The starting design was a 126-residue nanobody modelled against a bacterial DUF2171 domain-containing protein.

Target sequence: MFDPSHVEIGDQTYLEEGGDPFGAVRGVRGEALVVWIQNAGDFEVPFGAVRSAHDHKVVLDPDRIDDALRDAIAHAEDALLSPREEIE

Starting nanobody: EVQLQASGGGLVQAGGSLRLSCAASGRTFGDNPSAWFRQAPGKEREFVTAISASGGSTSYTDSVKGRFTISRDNAKNTVYLEMNSLKPEDTAVYYCATRVLVVDYEGGRFEFKVYWGQGTQVTVSS

Backbone model:
């Protein structure tokens, strides 16, 4: 059960446990998180799209986010420190 | 603001080992993905290895898989690179980097910012 009162501004957002953050929580508006993403701005993420929130980390469910958010996350992941694993 | 200090480089014979350290000051490594890059003379800086913020996920460029191990110790605010079975081709300046969420109080802005260390020289003789 997700409880938005446990989410703080600056908590980083992820698509998978143990991965790298793609953005950060800027706030809460109504029944959604406001999530900032580098070079894409703010997105409203419904509470139903949150898989877990703990230890200053918010993990989203990739099957429950809309296409605009999915695209923004993909562009943010292009700026990660590590390239995706490649097959030689 | 984050300042990174890489150390542990040196001259070693082929087949030898070195352990590099990257210590951060100003802010902690916790919740920040980190990486090692290297640059050999006359070549572009290249990715070597990365470790996720939690330490649960790592990646390596193919030429170092099985020989290099990245790790982190968040209590010591340090990221490590253990290099084994070193080859002359590993000769380079090694740079650590970390990506940190920065909140700009002036504009209320958020930014992922990458900080780089100054590098440490690794030389592998045959």
């Amino acid at each position: 059960m997700f409880d938005p009162s446990h989410v703080e501004i600056g908590d980083q957002t992820y698509l998978e446990e143990g991965g790298d953050p793609f953005g950060a929580v800027r706030g809460v508006r109504g029944e959604a998180l406001v999530v900032w993403i580098q070079n894409a701005g703010d997105f409203e993420v419904p509470f139903g799209a949150v898989r877990s929130a703990h230890d200053h980390k918010v993990v989203l469910d990739p099957d429950r986010i809309d296409d605009a958010l999915r695209d923004a996350i993909a562009h943010a992941e292009d700026a990660l420190l590590s390239p995706r694993e490649e097959i030689e | 603001e984050v300042q990174l200090q890489a150390s542990g480089g040196g001259l070693v014979q082929a087949g030898g080992s070195l352990r590099l350290s990257c210590a951060a000051s100003g802010r902690t490594f916790g919740d920040n993905p980190s990486a090692w890059f290297r640059q050999a003379p006359g070549k572009e800086r290249e990715f070597v290895t990365a470790i996720s913020a939690s330490g649960g996920s790592t990646s390596y460029t193919d030429s170092v898989k099985g020989r290099f191990t990245i790790s982190r110790d968040n209590a010591k605010n340090t990221v490590y690179l253990e290099m084994n079975s070193l080859k002359p081709e590993d000769t380079a300046v090694y740079y650590c980097a970390t990506r940190v969420l920065v909140v700009d109080y002036e504009g209320g802005r958020f930014e992922f910012k990458v900080y780089w260390g100054q590098g440490t020289q690794v030389t592998v003789s045959s």

Numbering runs sequentially along each chain, without an antibody numbering scheme. Nothing was measured experimentally: all structures and binding effects are computational predictions.

The binder's CDR3 laid Leu101, Phe110 and Phe112 on the target's strands around Trp36. CDR1 and CDR2 met the target loop from Gly18 to Pro21, while the binder's Ala35, Phe47, Arg99 and Val114 lined the stretch from target Leu81 to Pro83. Each design was made from the best so far, the incumbent, and compared with it. Mutations always refer to the binder.

## Design 1: F110E

Phe110, in CDR3, rested against target Ala24, Arg26 and Trp36. With F110E, the predicted interface was far worse than the incumbent's. No reliable binding mode emerged. Glutamate might have paired with the arginine, but probably could not replace a ring covering nonpolar surface.

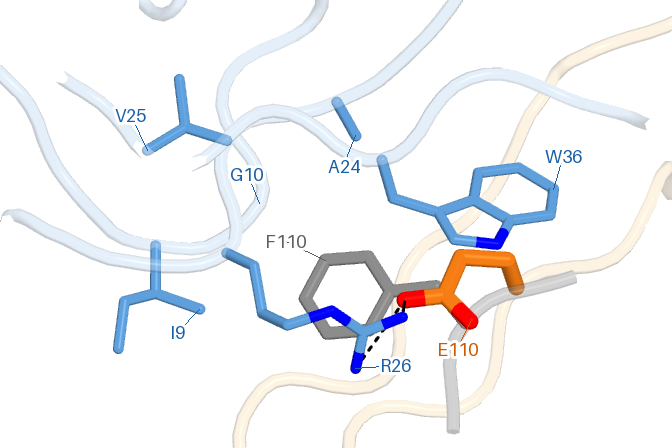
F110E near target Ala24, Arg26 and Trp36, with the old side chain gray, the new one orange and target residues blue. Only one of the repeated predictions is pictured each time, with dashes for its possible hydrogen bonds; the description keeps to bonds found in a majority of the models.

## Design 2: F112L

Phe112, also in CDR3, covered target Pro21, Phe22, Gly23, Trp36 and Gln38, and its backbone hydrogen-bonded to Gln38. The predicted effect of F112L on binding was detrimental. The binder shifted, and leucine kept only the packing against target Trp36 and Gln38, suggesting that hydrophobicity without a broad ring was insufficient.

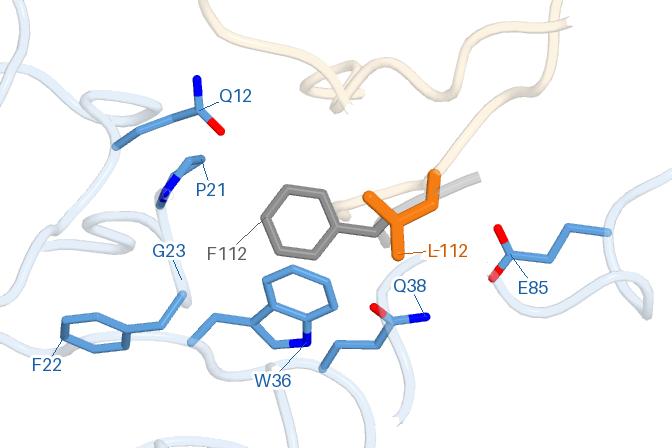
F112L with target Pro21, Phe22, Trp36 and Gln38.

## Design 3: P33L+S59T+F110K

Pro33 in CDR1 touched target Asp20 and Pro21, Ser59 in CDR2 grazed target Ser82, and Phe110 lay by target Arg26 and Trp36. The combination was predicted to hurt binding severely. The binder could not be placed with confidence. Exchanging the ring for a positive charge beside arginine was a plausible cause, though not isolated.

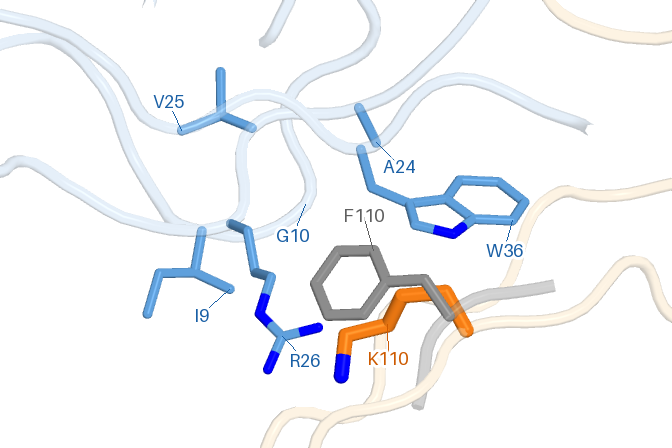
F110K with target Ala24, Arg26 and Trp36.

## Design 4: P33Q

Pro33 sat against target Asp20 and Pro21, with no side-chain group able to hydrogen-bond. P33Q gave a binder predicted to be tighter, and it became the incumbent. Glutamine packed against target Asp20, Leu80 and Leu81 and hydrogen-bonded to the Leu81 backbone. Its length and neutral amide apparently let it bridge two target loops.

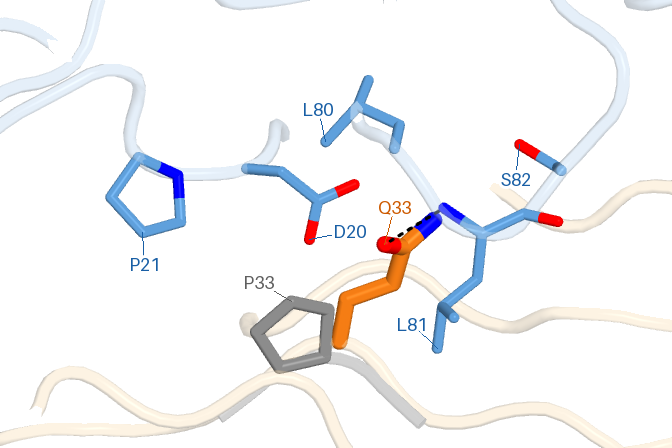
P33Q with target Asp20, Pro21, Leu80 and Leu81.

## Design 5: G108I

Gly108, in CDR3, made a backbone hydrogen bond to target Arg26. With the incumbent as the baseline, G108I raised predicted affinity and was carried forward alongside P33Q. The bond persisted, but isoleucine added no contact, and a salt bridge from binder Asp31 to target Lys57 disappeared. The contacts did not explain the gain; a stiffer loop was one possibility.

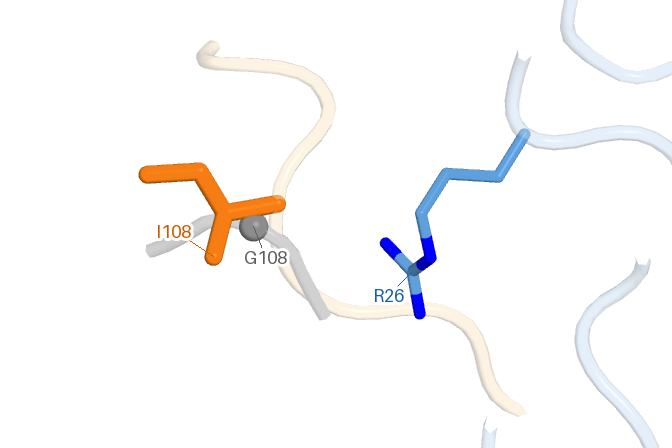
G108I beside target Arg26.

## Design 6: F112Y

Phe112 spanned target residues from Pro21 to Gly23, plus Trp36 and Gln38. The predicted interface for F112Y was much poorer than the incumbent's. As with leucine, the binder moved and the residue retained only target Trp36 and Gln38. The site seemed to require phenylalanine's exact shape, leaving little room for a hydroxyl.

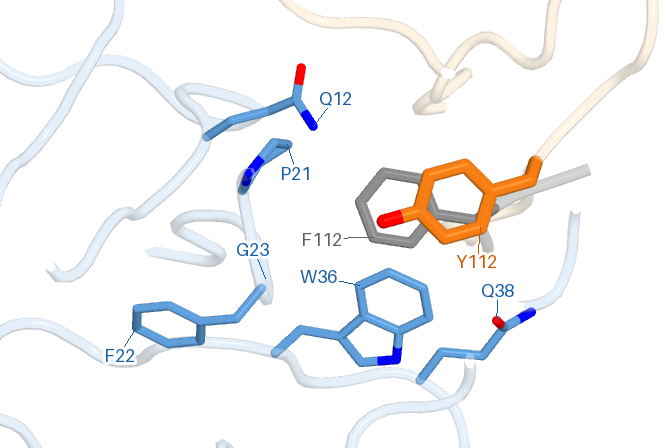
F112Y with target Pro21, Phe22, Trp36 and Gln38.

## Design 7: L101G

Leu101, in CDR3, nestled among target Gly10, Gln12, Ala24 and Trp36. The computed effect of L101G on binding was strongly unfavorable. No dependable pose was found. Removing the side chain probably left a gap beside the tryptophan and loosened the loop.

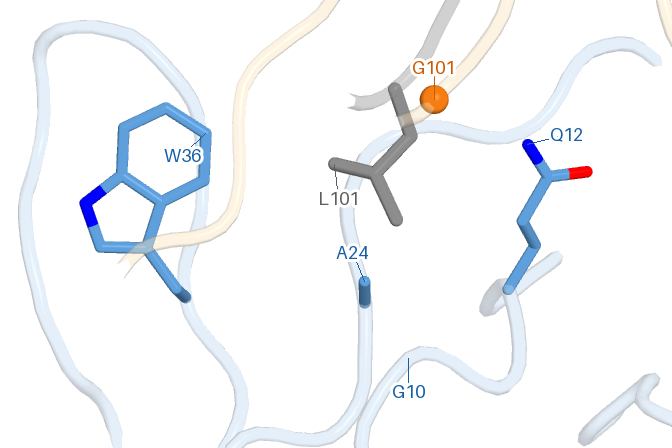
L101G with target Gly10, Gln12, Ala24 and Trp36.

## Design 8: Q33P+A53G+I108L

In the incumbent, Gln33 touched target Asp20 and Leu81 and hydrogen-bonded to Ser82. The backbones of Ala53 (CDR2) and Ile108 bonded to target Asp20 and Arg26, respectively. These mutations were predicted to hurt binding. Both backbone bonds survived, but proline gave up target Leu81 and Ser82 for Pro21. Undoing P33Q probably contributed, though the other mutations could have too.

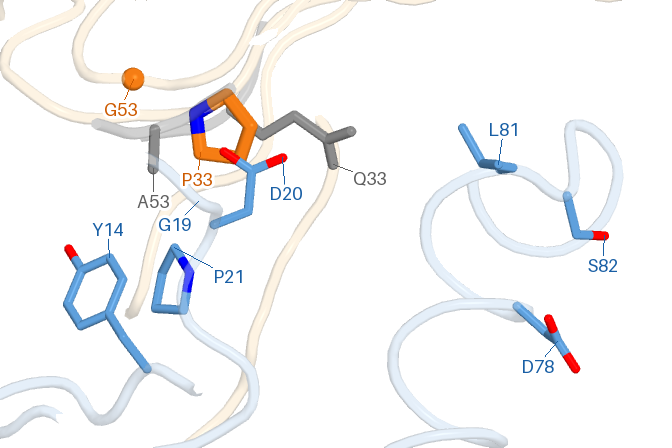
Q33P+A53G with target Asp20, Pro21, Leu81 and Ser82.

## Design 9: F29T+A50T+S57H

Phe29, in CDR1, lay against target Gly10 and made a backbone bond to Gln12. In CDR2, Ala50 brushed target Ser82 and Ser57 shared a backbone bond with target Gly18. The resulting binder was predicted to be far looser than the incumbent. Histidine gained a hydrogen bond to target Glu16, but Thr29 and Thr50 made only glancing contacts. Lost Phe29 packing may have mattered, but blame could not be assigned.

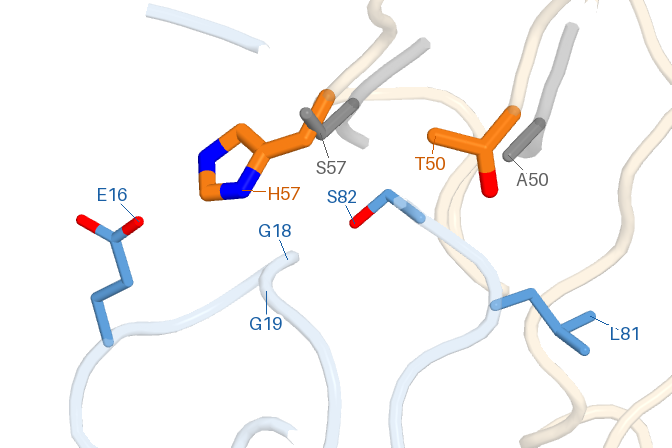
S57H+A50T with target Glu16, Gly18, Leu81 and Ser82.

## Design 10: S57N+R99M+F112I

Ser57 bonded to target Gly18, Arg99 in CDR3 bonded to the target's Pro21 backbone and leaned on Leu81, and Phe112 adjoined target Trp36. Relative to the incumbent, this trio sharply lowered predicted affinity. The binder shifted, Met99 held no stable contact, and Asn57 and Ile112 only skimmed the target. The loss fitted the earlier sensitivity of position 112 without isolating it.

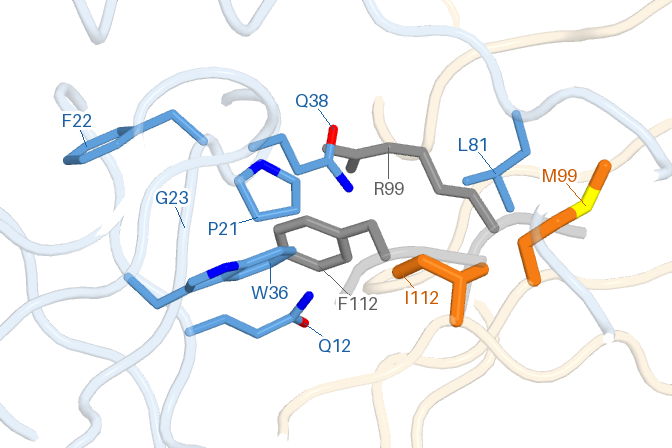
F112I+R99M with target Pro21, Trp36, Gln38 and Leu81.

## Design 11: T98S

Thr98, in CDR3, had only slight contact with target Leu81. The predicted interface for T98S was about equal to that of the incumbent, which was retained. Serine made no persistent contact, so the missing methyl group had probably contributed little.

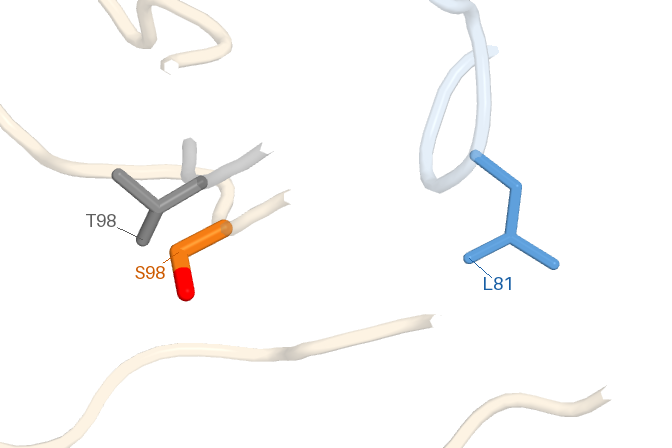
T98S near target Leu81.

## Design 12: F110V

Phe110 reached across target Ala24, Arg26 and Trp36. The predicted effect of F110V on binding was highly detrimental. Valine touched only target Trp36, and the binder's Leu101 and Phe112 also lost some packing. With glutamate and a small hydrophobe both faring badly, the large ring appeared to support the whole cluster.

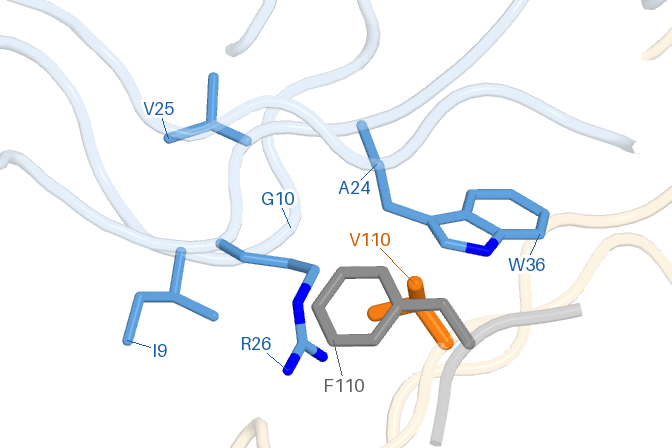
F110V with target Ala24, Arg26 and Trp36.

## Design 13: Q33E

Gln33 linked target Asp20 with Leu81 and Ser82. Q33E was predicted to weaken binding. Glutamate reached the same region and hydrogen-bonded to the target backbone, but placed a negative charge near target Asp20. Since the two side chains are nearly identical in shape, repulsion was the likely reason.

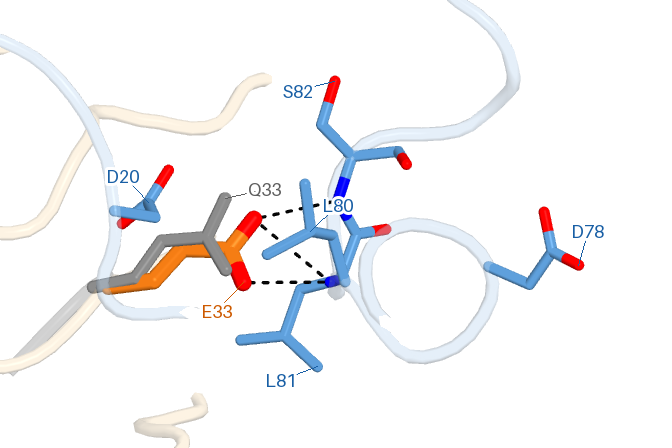
Q33E with target Asp20, Leu81 and Ser82.

## Design 14: F29D+R99H+L101V

Phe29 contacted target Gly10 and Gln12, Arg99 engaged target Pro21 and Leu81, and Leu101 sat beside target Trp36. This binder was expected to be much looser than the incumbent. Its placement was too uncertain to interpret. Three contacting side chains had shrunk together, and their effects could not be separated.

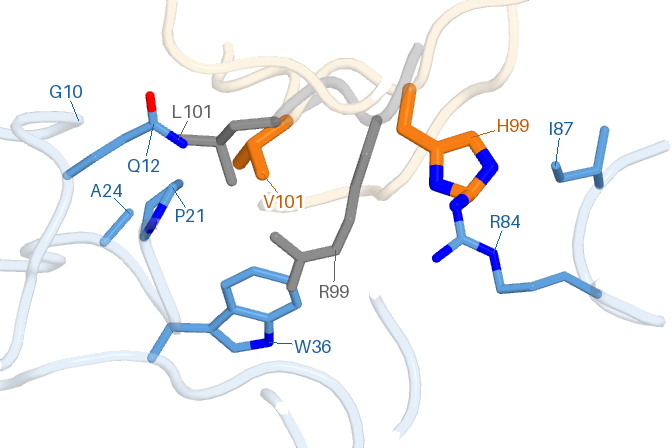
R99H+L101V with target Gln12, Pro21, Ala24 and Trp36.

## Design 15: F29D+Q33P+G56S

Phe29 met target Gly10 and Gln12, Gln33 spanned target Asp20, Leu81 and Ser82, and Gly56 in CDR2 just reached target Gly18. Against the incumbent baseline, these mutations lowered predicted affinity. Ser56 gained a bond to the target's Gly18 backbone, but Asp29 had no lasting contact and Pro33 kept only target Asp20. The CDR1 losses plausibly outweighed the new bond.

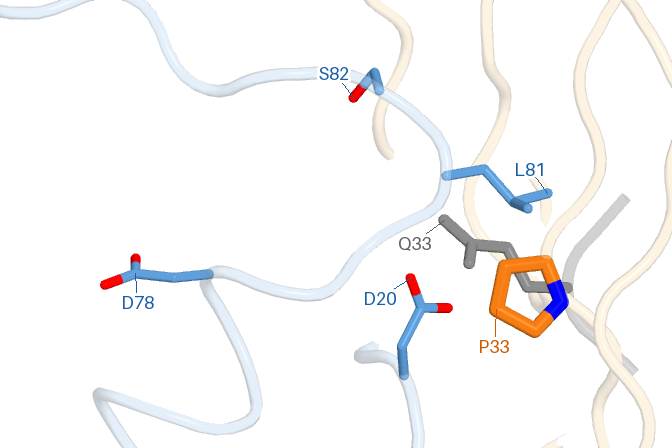
Q33P with target Asp20, Leu81 and Ser82.

## Design 16: G30T

Gly30, in CDR1, lightly touched target Gln12. The predicted interface for G30T was worse than the incumbent's. Threonine found no stable partner, and the binder's Phe29 and Ser54 lost contacts, although its Asp31 gained some. Glycine may have permitted a loop shape that a branched residue disfavored.

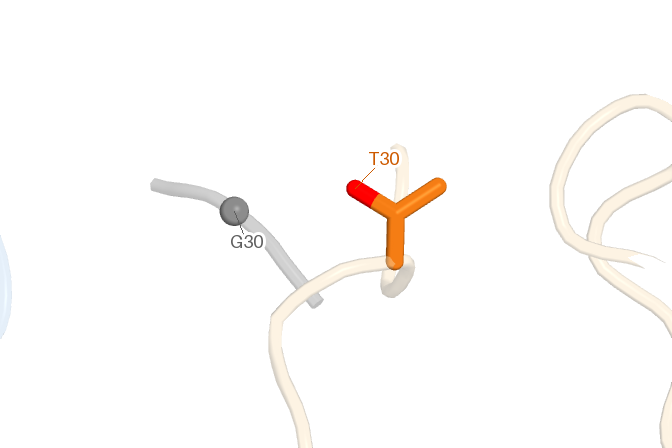
G30T, with the old binder laid onto the new pose and no target residue close enough to be drawn.

## Design 17: S54W+S57Q+V103I

In CDR2, Ser54 hydrogen-bonded to the target backbone from Glu17 to Gly19, and Ser57 to target Gly18. Val103, in CDR3, had no regular partner. The predicted effect on binding was favorable, and this design became the incumbent.

Trp54 spread over target Tyr14, Glu17, Gly18, Lys57 and Val59, keeping a backbone bond to Gly19. Gln57 hydrogen-bonded to target Glu16, Ile103 grazed target Gly10, and binder Asp31 regained its salt bridge to target Lys57. The broad indole offered an attractive explanation, but none of the three mutations was tested alone.

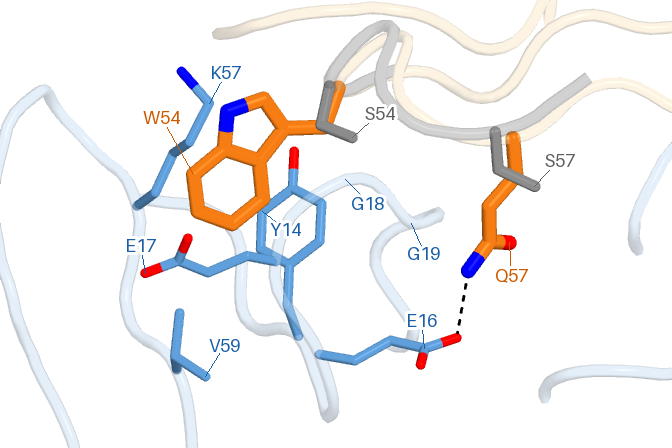
S54W+S57Q with target Tyr14, Glu16, Gly18, Lys57 and Val59.

## Design 18: R99G

Arg99 hydrogen-bonded to the target's Pro21 backbone and lay along Leu80 and Leu81. R99G was predicted to hurt binding greatly. Glycine scarcely reached target Leu81, and binder Gln33 lost its bond to target Ser82. Arginine probably served twice, packing with its long chain and bonding with its tip.

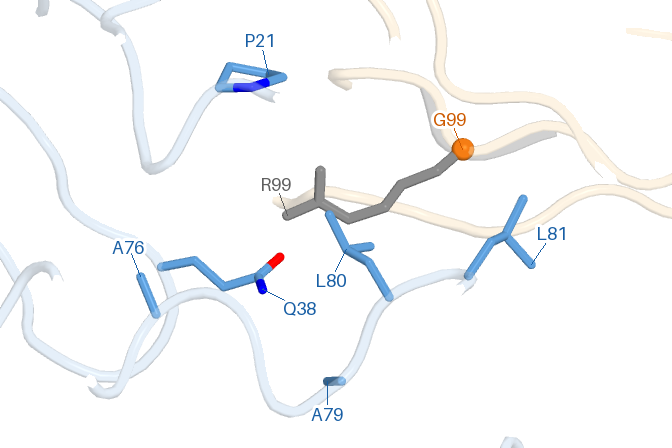
R99G with target Pro21, Leu80 and Leu81.

The best design overall was design 17, carrying P33Q+S54W+S57Q+V103I+G108I. It was predicted to bind far better than the start, with a confidently modelled interface.

Final nanobody: EVQLQASGGGLVQAGGSLRLSCAASGRTFGDNQSAWFRQAPGKEREFVTAISAWGGQTSYTDSVKGRFTISRDNAKNTVYLEMNSLKPEDTAVYYCATRVLVIDYEGIRFEFKVYWGQGTQVTVSS

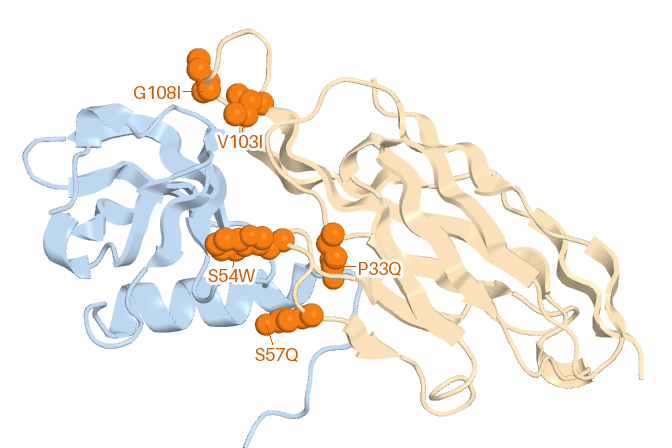
The final complex, with the target pale blue, the binder pale orange and side chains that differ from the start as orange spheres.

For this target, the predictions favored a hydrophobic cluster around its Trp36, supplied by binder Leu101, Phe110 and Phe112. Between the target's Asp20–Pro21 loop and Leu81, they favored long hydrogen-bonding side chains: arginine at binder position 99 and neutral glutamine at 33. The binder's Trp54, Gln57 and Ile103 were favored as a set, and isoleucine beat glycine at 108 for unclear reasons.

The predictions argued against shrinking or charging Phe110, replacing Phe112 even with tyrosine, stripping the side chain from position 99 or 101, placing an acid at 33 beside target Asp20, and exchanging the binder's Gly30 for threonine.